# Side-chain changes in a nanobody modelled against a Pam3 gp18 domain protein

## The starting interface

The starting design was a 115-residue nanobody (VHH) set against several strands and adjoining loops of a cyanophage baseplate Pam3 plug gp18 domain-containing protein from Methylobacteriaceae. All structures, and the effect of every sequence change, were inferred by computation rather than measured. Numbering ran sequentially along each chain, without an antibody scheme.

Target sequence: MSGTPQEIPMQPGNRTFGVTLAGKPYLMRQLWNDVADPPFYAIDITPANGDTFADGSTLLAGLPLLTGVDLFGQFGYLGIGGKLVVTSDRDTGEDPTQDGLGVTSRLYFIPD

Starting nanobody: QLQLVESGGGLVQAGGSMRLSCAASRNIADRSVGWHRQAPGKQRELVAKILFTLRIYADSVKGRFTISRDNTKNTVYLQMNSLKVEDTAVYYCAAKDGLTKDTYWGQGTQVTVSS

Computed backbone of the complex, before any changes:
């Protein structure tokens, strides 16, 4: 059953925050990678409160925020239970800019 | 190469309705597909976008326009209701390939709203 998309509120910059995905709490850390060409945001995700992913691991690291793809598509074995997607308010194809994340670009979780 | 062909544009009176179609040459169910518009002398702007079950609209069209997809026909639609003269523009369909970062564009279809 496809669920209703849930916006994950984002802000520019480097930050860590809690988010609930498919009923389970996680910590999400967002980082701007300015040594890459082009620069980009990436996120780390870890289950909260000492919990693990379905495979027993505790960290999904360095997941780049790219528009137009299911960012969890290669990580179904972690059991998160949905798709993670990025959109731009300005353009079908734009990836988040340094100052645009949470402003002109949005992050959504789409439950399975 | 993905090809997109828009259709359904034309002349319509203000307050009227029109449906635009964007037919894709192959499956687009897993792609971000958006409608953009460009009026003479203005910058192109995003109007609506669909990705999986997510549908996003520009503030200027919320409540009046509806984006939808028929995956059996590889087609994305834009239903435009309560049309206003300021909706007059060439409407373009675009699809993003998130893996290759390529964006594919259609040729555009003219929508003209007369008062």
């Amino acid at each position: 059953m496809s669920g209703t998309p849930q916006e994950i509120p984002m802000q520019p910059g480097n930050r860590t925050f809690g988010v609930t995905l498919a009923g389970k709490p996680y910590l999400m850390r967002q980082l701007w990678n300015d040594v890459a060409d082009p620069p980009f945001y990436a996120i780390d995700i870890t289950p909260a409160n000492g919990d693990t992913f379905a495979d027993g691991s505790t960290l999904l690291a360095g997941l780049p925020l790219l528009t137009g793809v299911d960012l969890f598509g290669q990580f179904g074995y972690l059991g998160i239970g949905g798709k993670l997607v990025v959109t731009s308010d300005r353009d079908t194809g734009e990836d988040p800019t340094q100052d645009g994340l949470g402003v002109t670009s949005r992050l959504y979780f789409i439950p399975d | 190469q993905l090809q997109l062909v828009e259709s359904g544009g034309g002349l319509v009176q203000a307050g009227g309705s029109m449906r635009l179609s964007c037919a894709a040459s192959r499956n687009i169910a897993d792609r971000s597909v958006g409608w953009h518009r460009q009026a003479p002398g203005k910058q192109r702007e995003l109007v609506a976008k669909i990705l999986f079950t997510l549908r996003i609209y520009a503030d200027s069209v919320k409540g009046r326009f509806t984006i939808s997809r028929d995956n059996t026909k590889n087609t994305v639609y834009l239903q435009m209701n309560s049309l206003k003269v300021e909706d007059t523009a060439v409407y373009y369909c675009a699809a993003k390939d998130g893996l290759t970062k390529d964006t594919y564009w259609g040729q555009g279809t003219q929508v003209t709203v007369s008062s």

In the binder's CDR2, Leu51 lay against target Gly68 and Val85, and Phe52 against target Asp70, Lys83, Val85 and Ile110. Binder Leu54 and Ile56 met target Tyr108, with Leu54 also reaching target Pro5, while binder Lys49 hydrogen-bonded to the backbone of target Ser88 and Asp91. The binder's framework residues His36 and Leu46 lined the target loop from Asp89 to Thr92, and Lys96 and Lys101 of CDR3 formed salt bridges with target Asp95.

All changes were made in the binder. Each design was built from and compared with the baseline, the best design up to that point.

## CDR1, CDR2 and the neighbouring CDR3

With serine 32 to histidine, lysine 49 to glutamine and leucine 54 to isoleucine in place, the binder was predicted to roughly match the baseline, which was kept. His32 hydrogen-bonded to the backbone of target Gly93, and Ile54 added contacts with target Thr87 and Ile110. However, Gln49 kept only the bond to target Ser88, and binder Lys96 lost its salt bridge, so gains and losses may have cancelled.

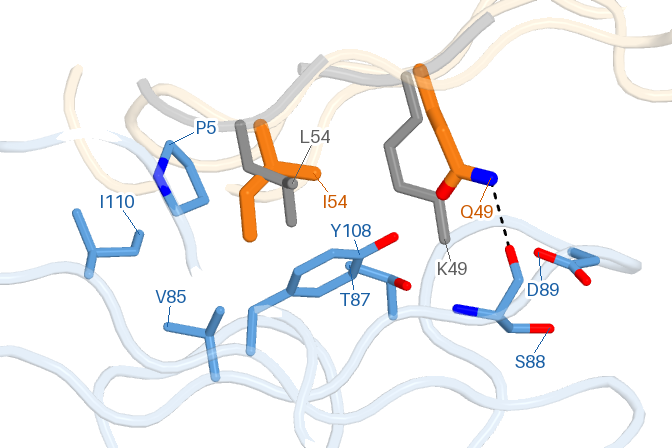
Leucine 54 to isoleucine and lysine 49 to glutamine near target Pro5, Ser88 and Tyr108, with old side chains gray, new ones orange and target residues blue. The close-ups each come from a single predicted structure, whose polar contacts are dashed; the discussion ignores those that don't recur across predictions.

After changing threonine 53 to methionine, binding was expected to fall far below the baseline. Thr53 had only grazed target Ser2, Gly3, Pro5 and Ile110, and the new design could not be placed reliably. A long side chain may not have fitted beside the target's N-terminus.

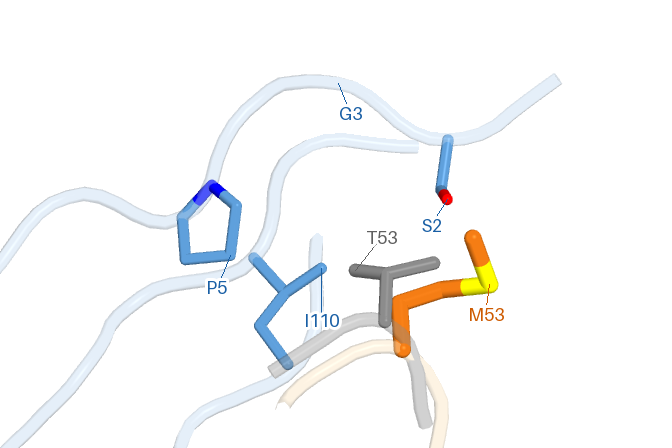
Threonine 53 to methionine beside target Ser2, Gly3, Pro5 and Ile110.

For serine 32 to glutamate, predicted binding became far better. Serine had merely brushed target Gly68 and Thr92, whereas glutamate hydrogen-bonded to target Thr67 and Thr87 and to the backbone of target Gly68 and Gly93. Its longer reach probably brought the carboxylate, a good hydrogen-bond acceptor, among hydroxyl and amide donors. Binder Lys49 also gained a bond to target Thr87. This design became the baseline.

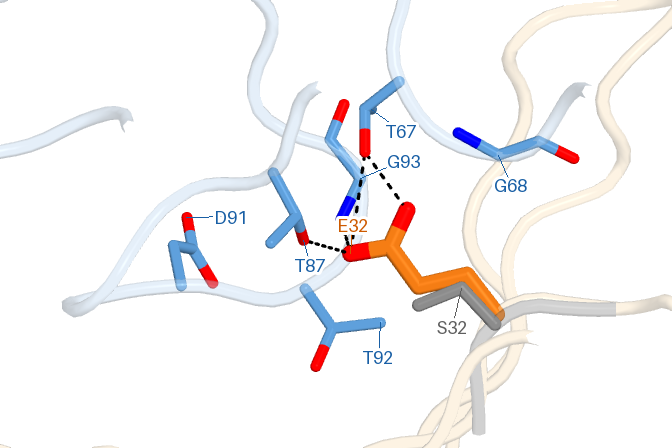
Serine 32 to glutamate among target Thr67, Gly68, Thr87 and Gly93.

The design combining leucine 54 to tryptophan and lysine 96 to tyrosine had much lower predicted affinity than the baseline. Trp54 reached nothing beyond leucine's partners, target Pro5 and Tyr108. Tyr96 gave up the salt bridge to target Asp95 and the backbone bond to target Gly93, and binder Glu32 lost its bond to target Thr87. Neither change was tested alone.

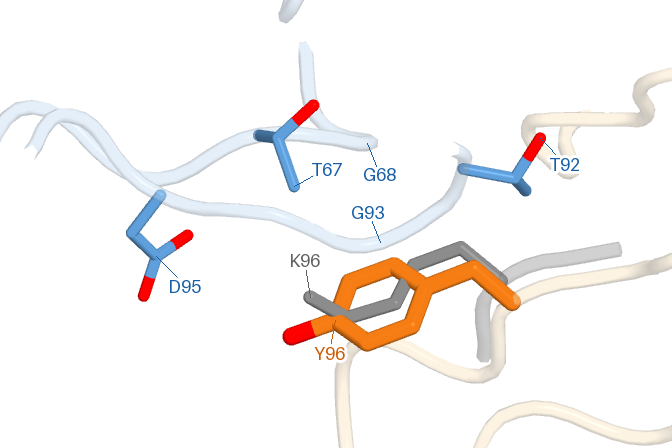
Lysine 96 to tyrosine near target Thr67, Gly93 and Asp95.

With glutamate 32 to glutamine and phenylalanine 52 to lysine in place, the binder was predicted to underperform the baseline by a wide margin. No dependable arrangement emerged. Removing the charge at position 32 could have been responsible, as could replacing an aromatic ring with a positive charge near target Lys83.

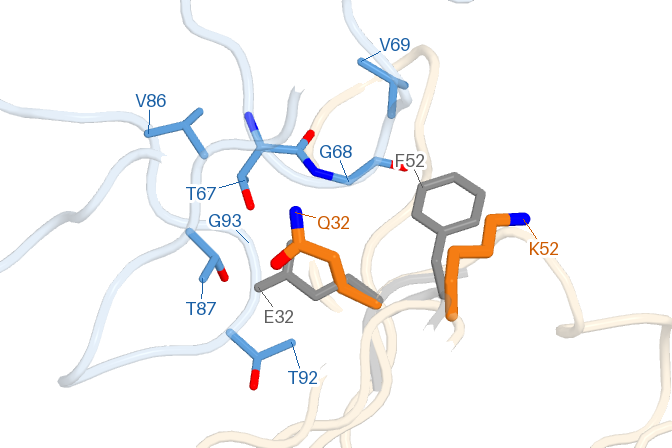
Glutamate 32 to glutamine and phenylalanine 52 to lysine, laid onto the earlier design's pose near target Thr67, Val69 and Thr87.

Once glutamate 32 to tyrosine, glycine 34 to phenylalanine and lysine 96 to glycine were introduced, binding was expected to decrease sharply. Tyr32 bonded to the backbone of target Ser88 but reproduced none of glutamate's hydrogen bonds. Phe34 rested on target Thr92, Gly96 made no lasting contact, and binder His36 lost its hold on target Asp91 and Thr92. The added bulk may have disturbed the fit along this loop.

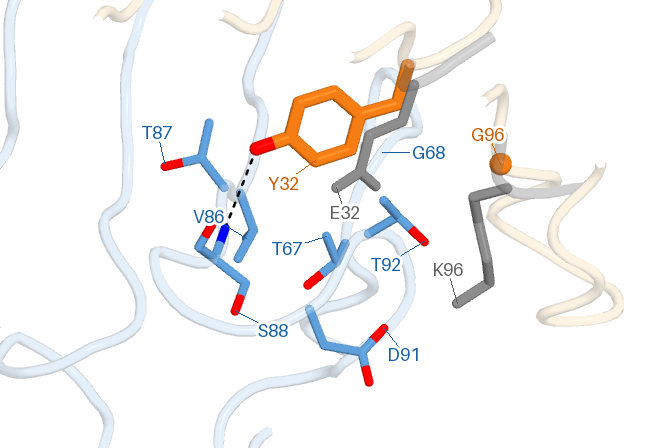
Glutamate 32 to tyrosine and lysine 96 to glycine near target Thr67, Ser88 and Thr92.

In the case of glutamate 32 to methionine, modelled binding became far worse. Methionine lay against target Gly68, Thr87 and Thr92 but formed no hydrogen bonds. This isolated change suggested that filling the site was insufficient and that its polar groups needed a partner.

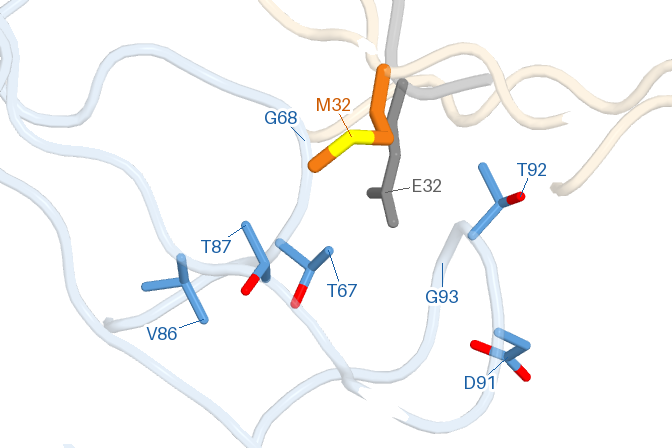
Glutamate 32 to methionine among target Gly68, Thr87 and Thr92.

## CDR2 on the target strands and the surrounding loops

The design carrying leucine 51 to alanine and phenylalanine 52 to tyrosine had lower predicted affinity than the baseline. Ala51 lost target Gly68 and scarcely reached target Val85. Tyr52 kept most of phenylalanine's partners, exchanging target Val69 for Ile110, so the clearer loss of contact was at position 51.

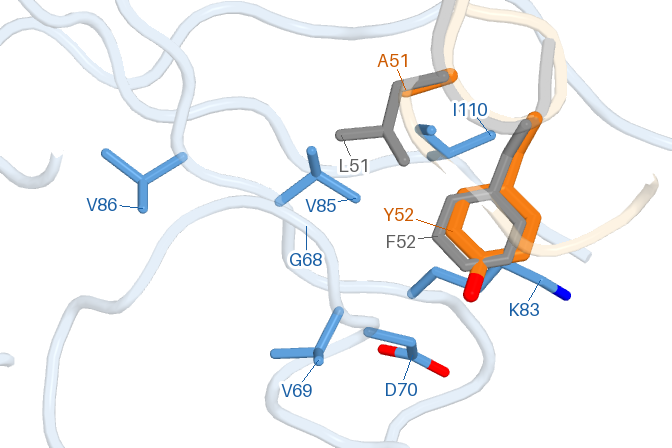
Phenylalanine 52 to tyrosine and leucine 51 to alanine near target Asp70, Lys83 and Val85.

With glutamate 32 to threonine, lysine 49 to leucine and leucine 54 to tyrosine in place, the binder was predicted to fall far short of the baseline. Its position on the target was uncertain. Glu32 and Lys49 had both hydrogen-bonded to target Thr87 and nearby backbone, and removing that network was a plausible cause, although Tyr54 may have contributed.

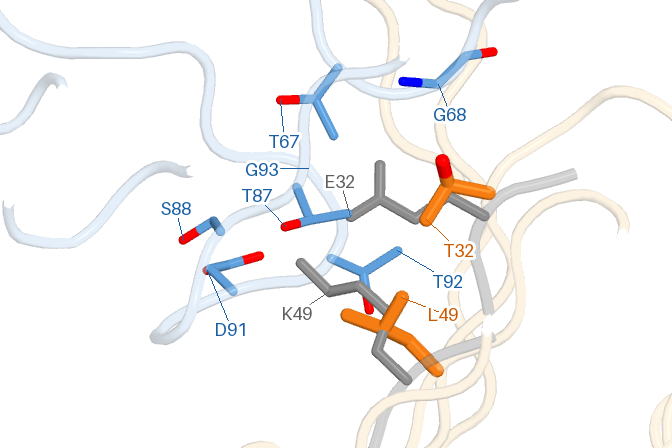
Glutamate 32 to threonine and lysine 49 to leucine near target Thr87, Ser88 and Asp91.

After aspartate 30 to glutamate, leucine 54 to glutamine and threonine 103 to valine, binding was expected to drop steeply. The original residues had lain near target Gly68, Tyr108 and Thr92, respectively. A polar glutamine may have suited the apolar patch at target Pro5 and Tyr108 poorly, but without a trustworthy structure the cause remained open.

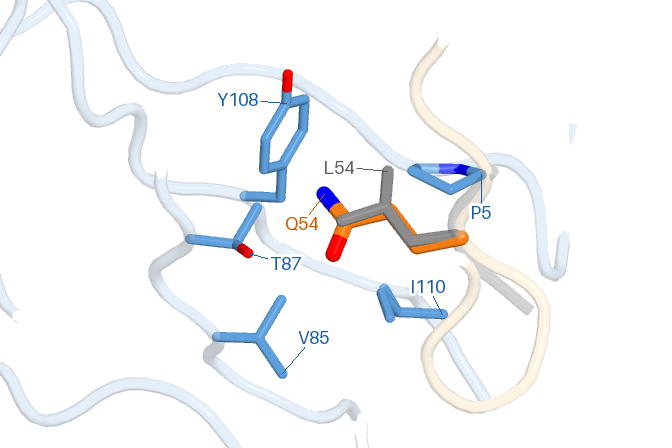
Leucine 54 to glutamine, laid onto the earlier design's pose beside target Pro5, Tyr108 and Ile110.

For threonine 53 to valine with glycine 98 to serine, predicted binding stayed about where it was, and neither change was kept. Val53 settled against target Ser2 and Ile110. Gly98 had skimmed target Val69, and Ser98 found no consistent partner. Valine is close to threonine in size and shape, which may explain why it was tolerated where methionine was not.

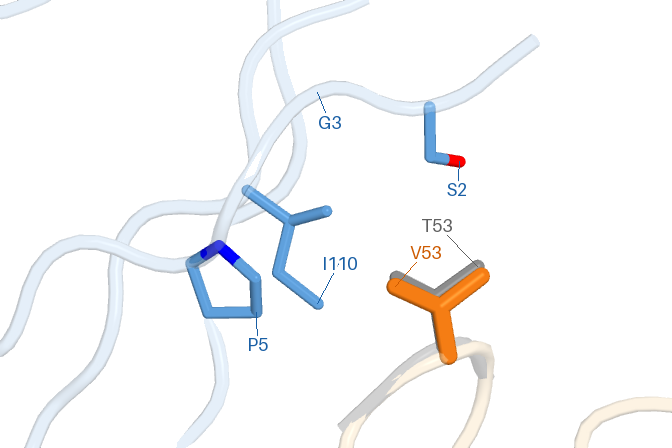
Threonine 53 to valine beside target Ser2, Pro5 and Ile110.

The design with only leucine 51 to alanine had lower computed affinity than the baseline. Contact with target Gly68 again disappeared, and little remained with target Val85. Shortening this side chain was therefore enough to incur a penalty without any change to binder Phe52.

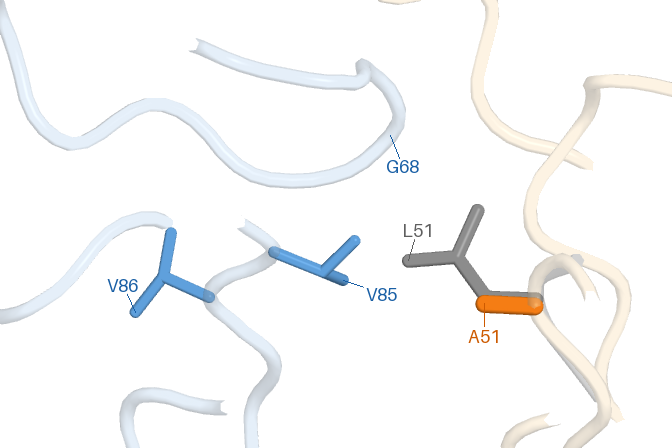
Leucine 51 to alanine near target Gly68, Val85 and Val86.

With threonine 103 to leucine in place, the binder was predicted to be on a par with the baseline. Both side chains rested on target Thr92, so the hydroxyl seemed dispensable. The baseline stayed as it was.

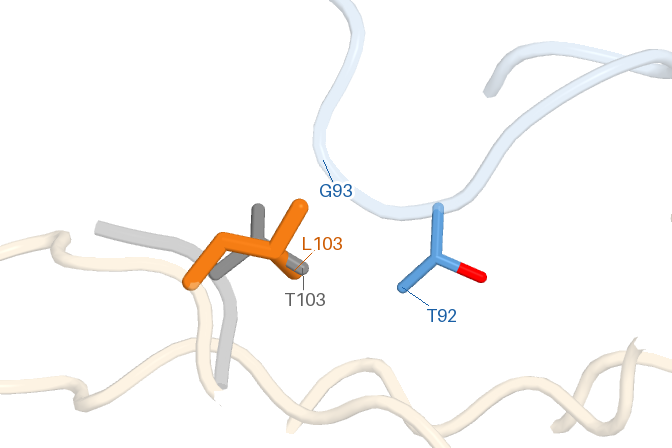
Threonine 103 to leucine beside target Thr92 and Gly93.

Once leucine 51 to valine was introduced, binding was expected to stay about level, and the change was not adopted. Valine lost target Gly68 but, unlike alanine, still lay firmly against target Val85, while binder Thr53 gained a hydrogen bond to target Ser2. Apolar cover of Val85 appeared to be the main role of position 51.

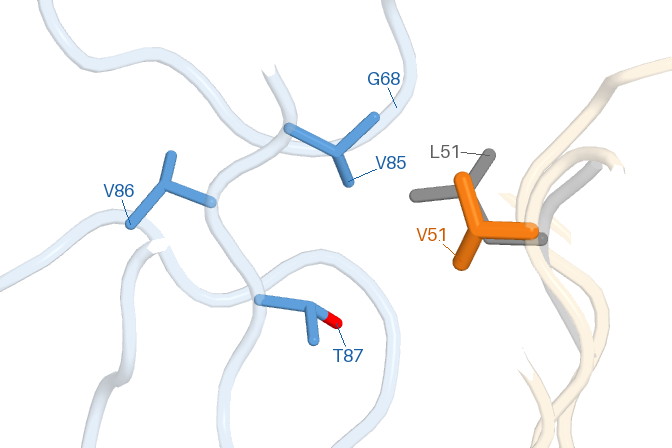
Leucine 51 to valine near target Gly68, Val85 and Thr87.

## Around the target's Thr67 and Thr92 loops

In the case of glutamate 32 to lysine with threonine 53 to glutamate, predicted binding became much worse, and no convincing complex was obtained. Lysine could not have accepted the hydrogen bonds that glutamate did, and position 53 again carried a longer side chain. Either might have accounted for the loss.

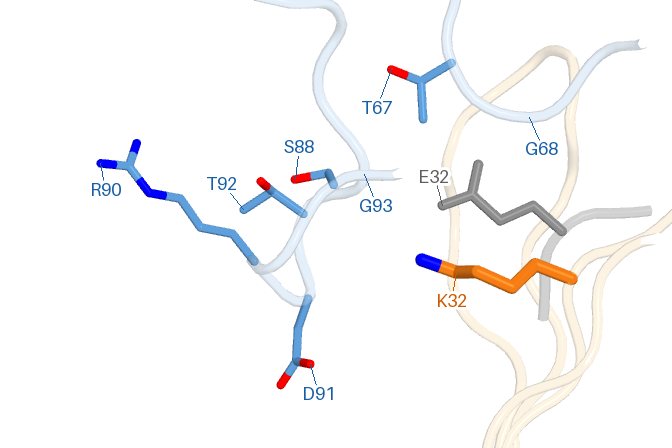
Glutamate 32 to lysine near target Thr67, Gly68 and Gly93.

The design pairing glutamate 32 to serine with alanine 94 to threonine had far lower predicted affinity. Ser32 no longer engaged the target, Thr94 lost alanine's contact with target Thr92, and binder Leu46 left target Asp89 and Arg90. The result agreed with the earlier gap between serine and glutamate, although the share due to Thr94 was unknown.

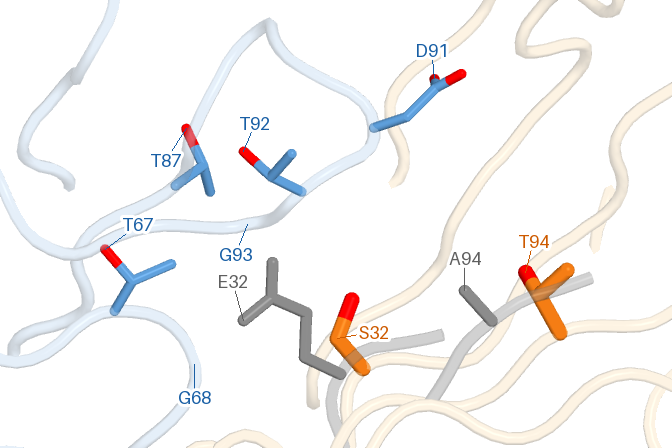
Glutamate 32 to serine and alanine 94 to threonine near target Thr67, Thr87 and Thr92.

With arginine 55 to leucine and lysine 101 to arginine in place, the binder was predicted to outbind the baseline. Position 55 had no stable target contact before or after. In the baseline, Lys101 had only skirted target Leu66 and Asp95. Arg101 bonded to the backbone of target Thr67 and took over the Asp95 salt bridge from binder Lys96. Its broad guanidinium group plausibly served both partners, although the changes were not separated. Both were carried forward.

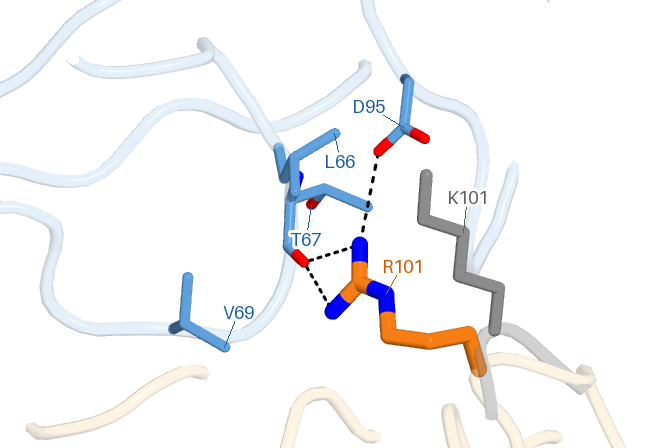
Lysine 101 to arginine near target Leu66, Thr67 and Asp95.

Once leucine 54 to valine, lysine 96 to phenylalanine and threonine 103 to leucine were introduced, binding was expected to increase over this new baseline. Val54 added target Ile110 to its contacts, and Leu103 stayed on target Thr92 without threonine's backbone bond. Phe96 traded a hydrogen bond for broader contact across target Thr67, Gly68 and Gly93, while binder Glu32 lost its bond to target Thr87. With Arg101 now paired to target Asp95, an aromatic ring at position 96 may have cost less than it did in the Tyr96 design. All three changes were kept, though none could be credited individually.

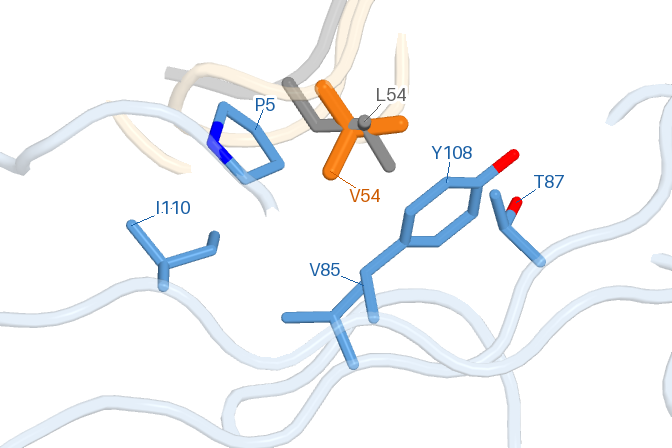
Leucine 54 to valine beside target Pro5, Tyr108 and Ile110.

## The interface as a whole

The best design carried Glu32, Val54, Leu55, Phe96, Arg101 and Leu103. Its predicted binding ranked far above that of the start, and its interface was modelled with confidence.

Final nanobody: QLQLVESGGGLVQAGGSMRLSCAASRNIADREVGWHRQAPGKQRELVAKILFTVLIYADSVKGRFTISRDNTKNTVYLQMNSLKVEDTAVYYCAAFDGLTRDLYWGQGTQVTVSS

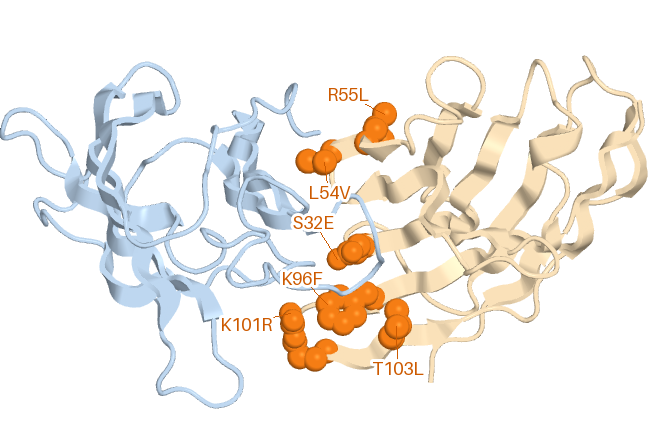
The final complex, with the target pale blue, the binder pale orange and side chains that differ from the start as orange spheres.

Above all, the predictions favored glutamate at binder position 32, hydrogen-bonding to target Thr67 and the backbone of target Gly68 and Gly93. They also favored leucine or valine at binder position 51 to cover target Val85, a compact residue at 53, and an aliphatic one at 54 against target Pro5 and Tyr108. In CDR3 they preferred Arg101 facing target Asp95 together with Phe96, on evidence from combined changes, while position 103 accepted threonine or leucine. Binder His36, Leu46, Lys49 and Phe52 supplied further hydrogen bonds and packing, but none was varied alone.

The predictions argued against serine or methionine at binder position 32, alanine at 51 and methionine at 53. Bulky aromatic or polar residues at 54 were also suspect, although they appeared only alongside other changes.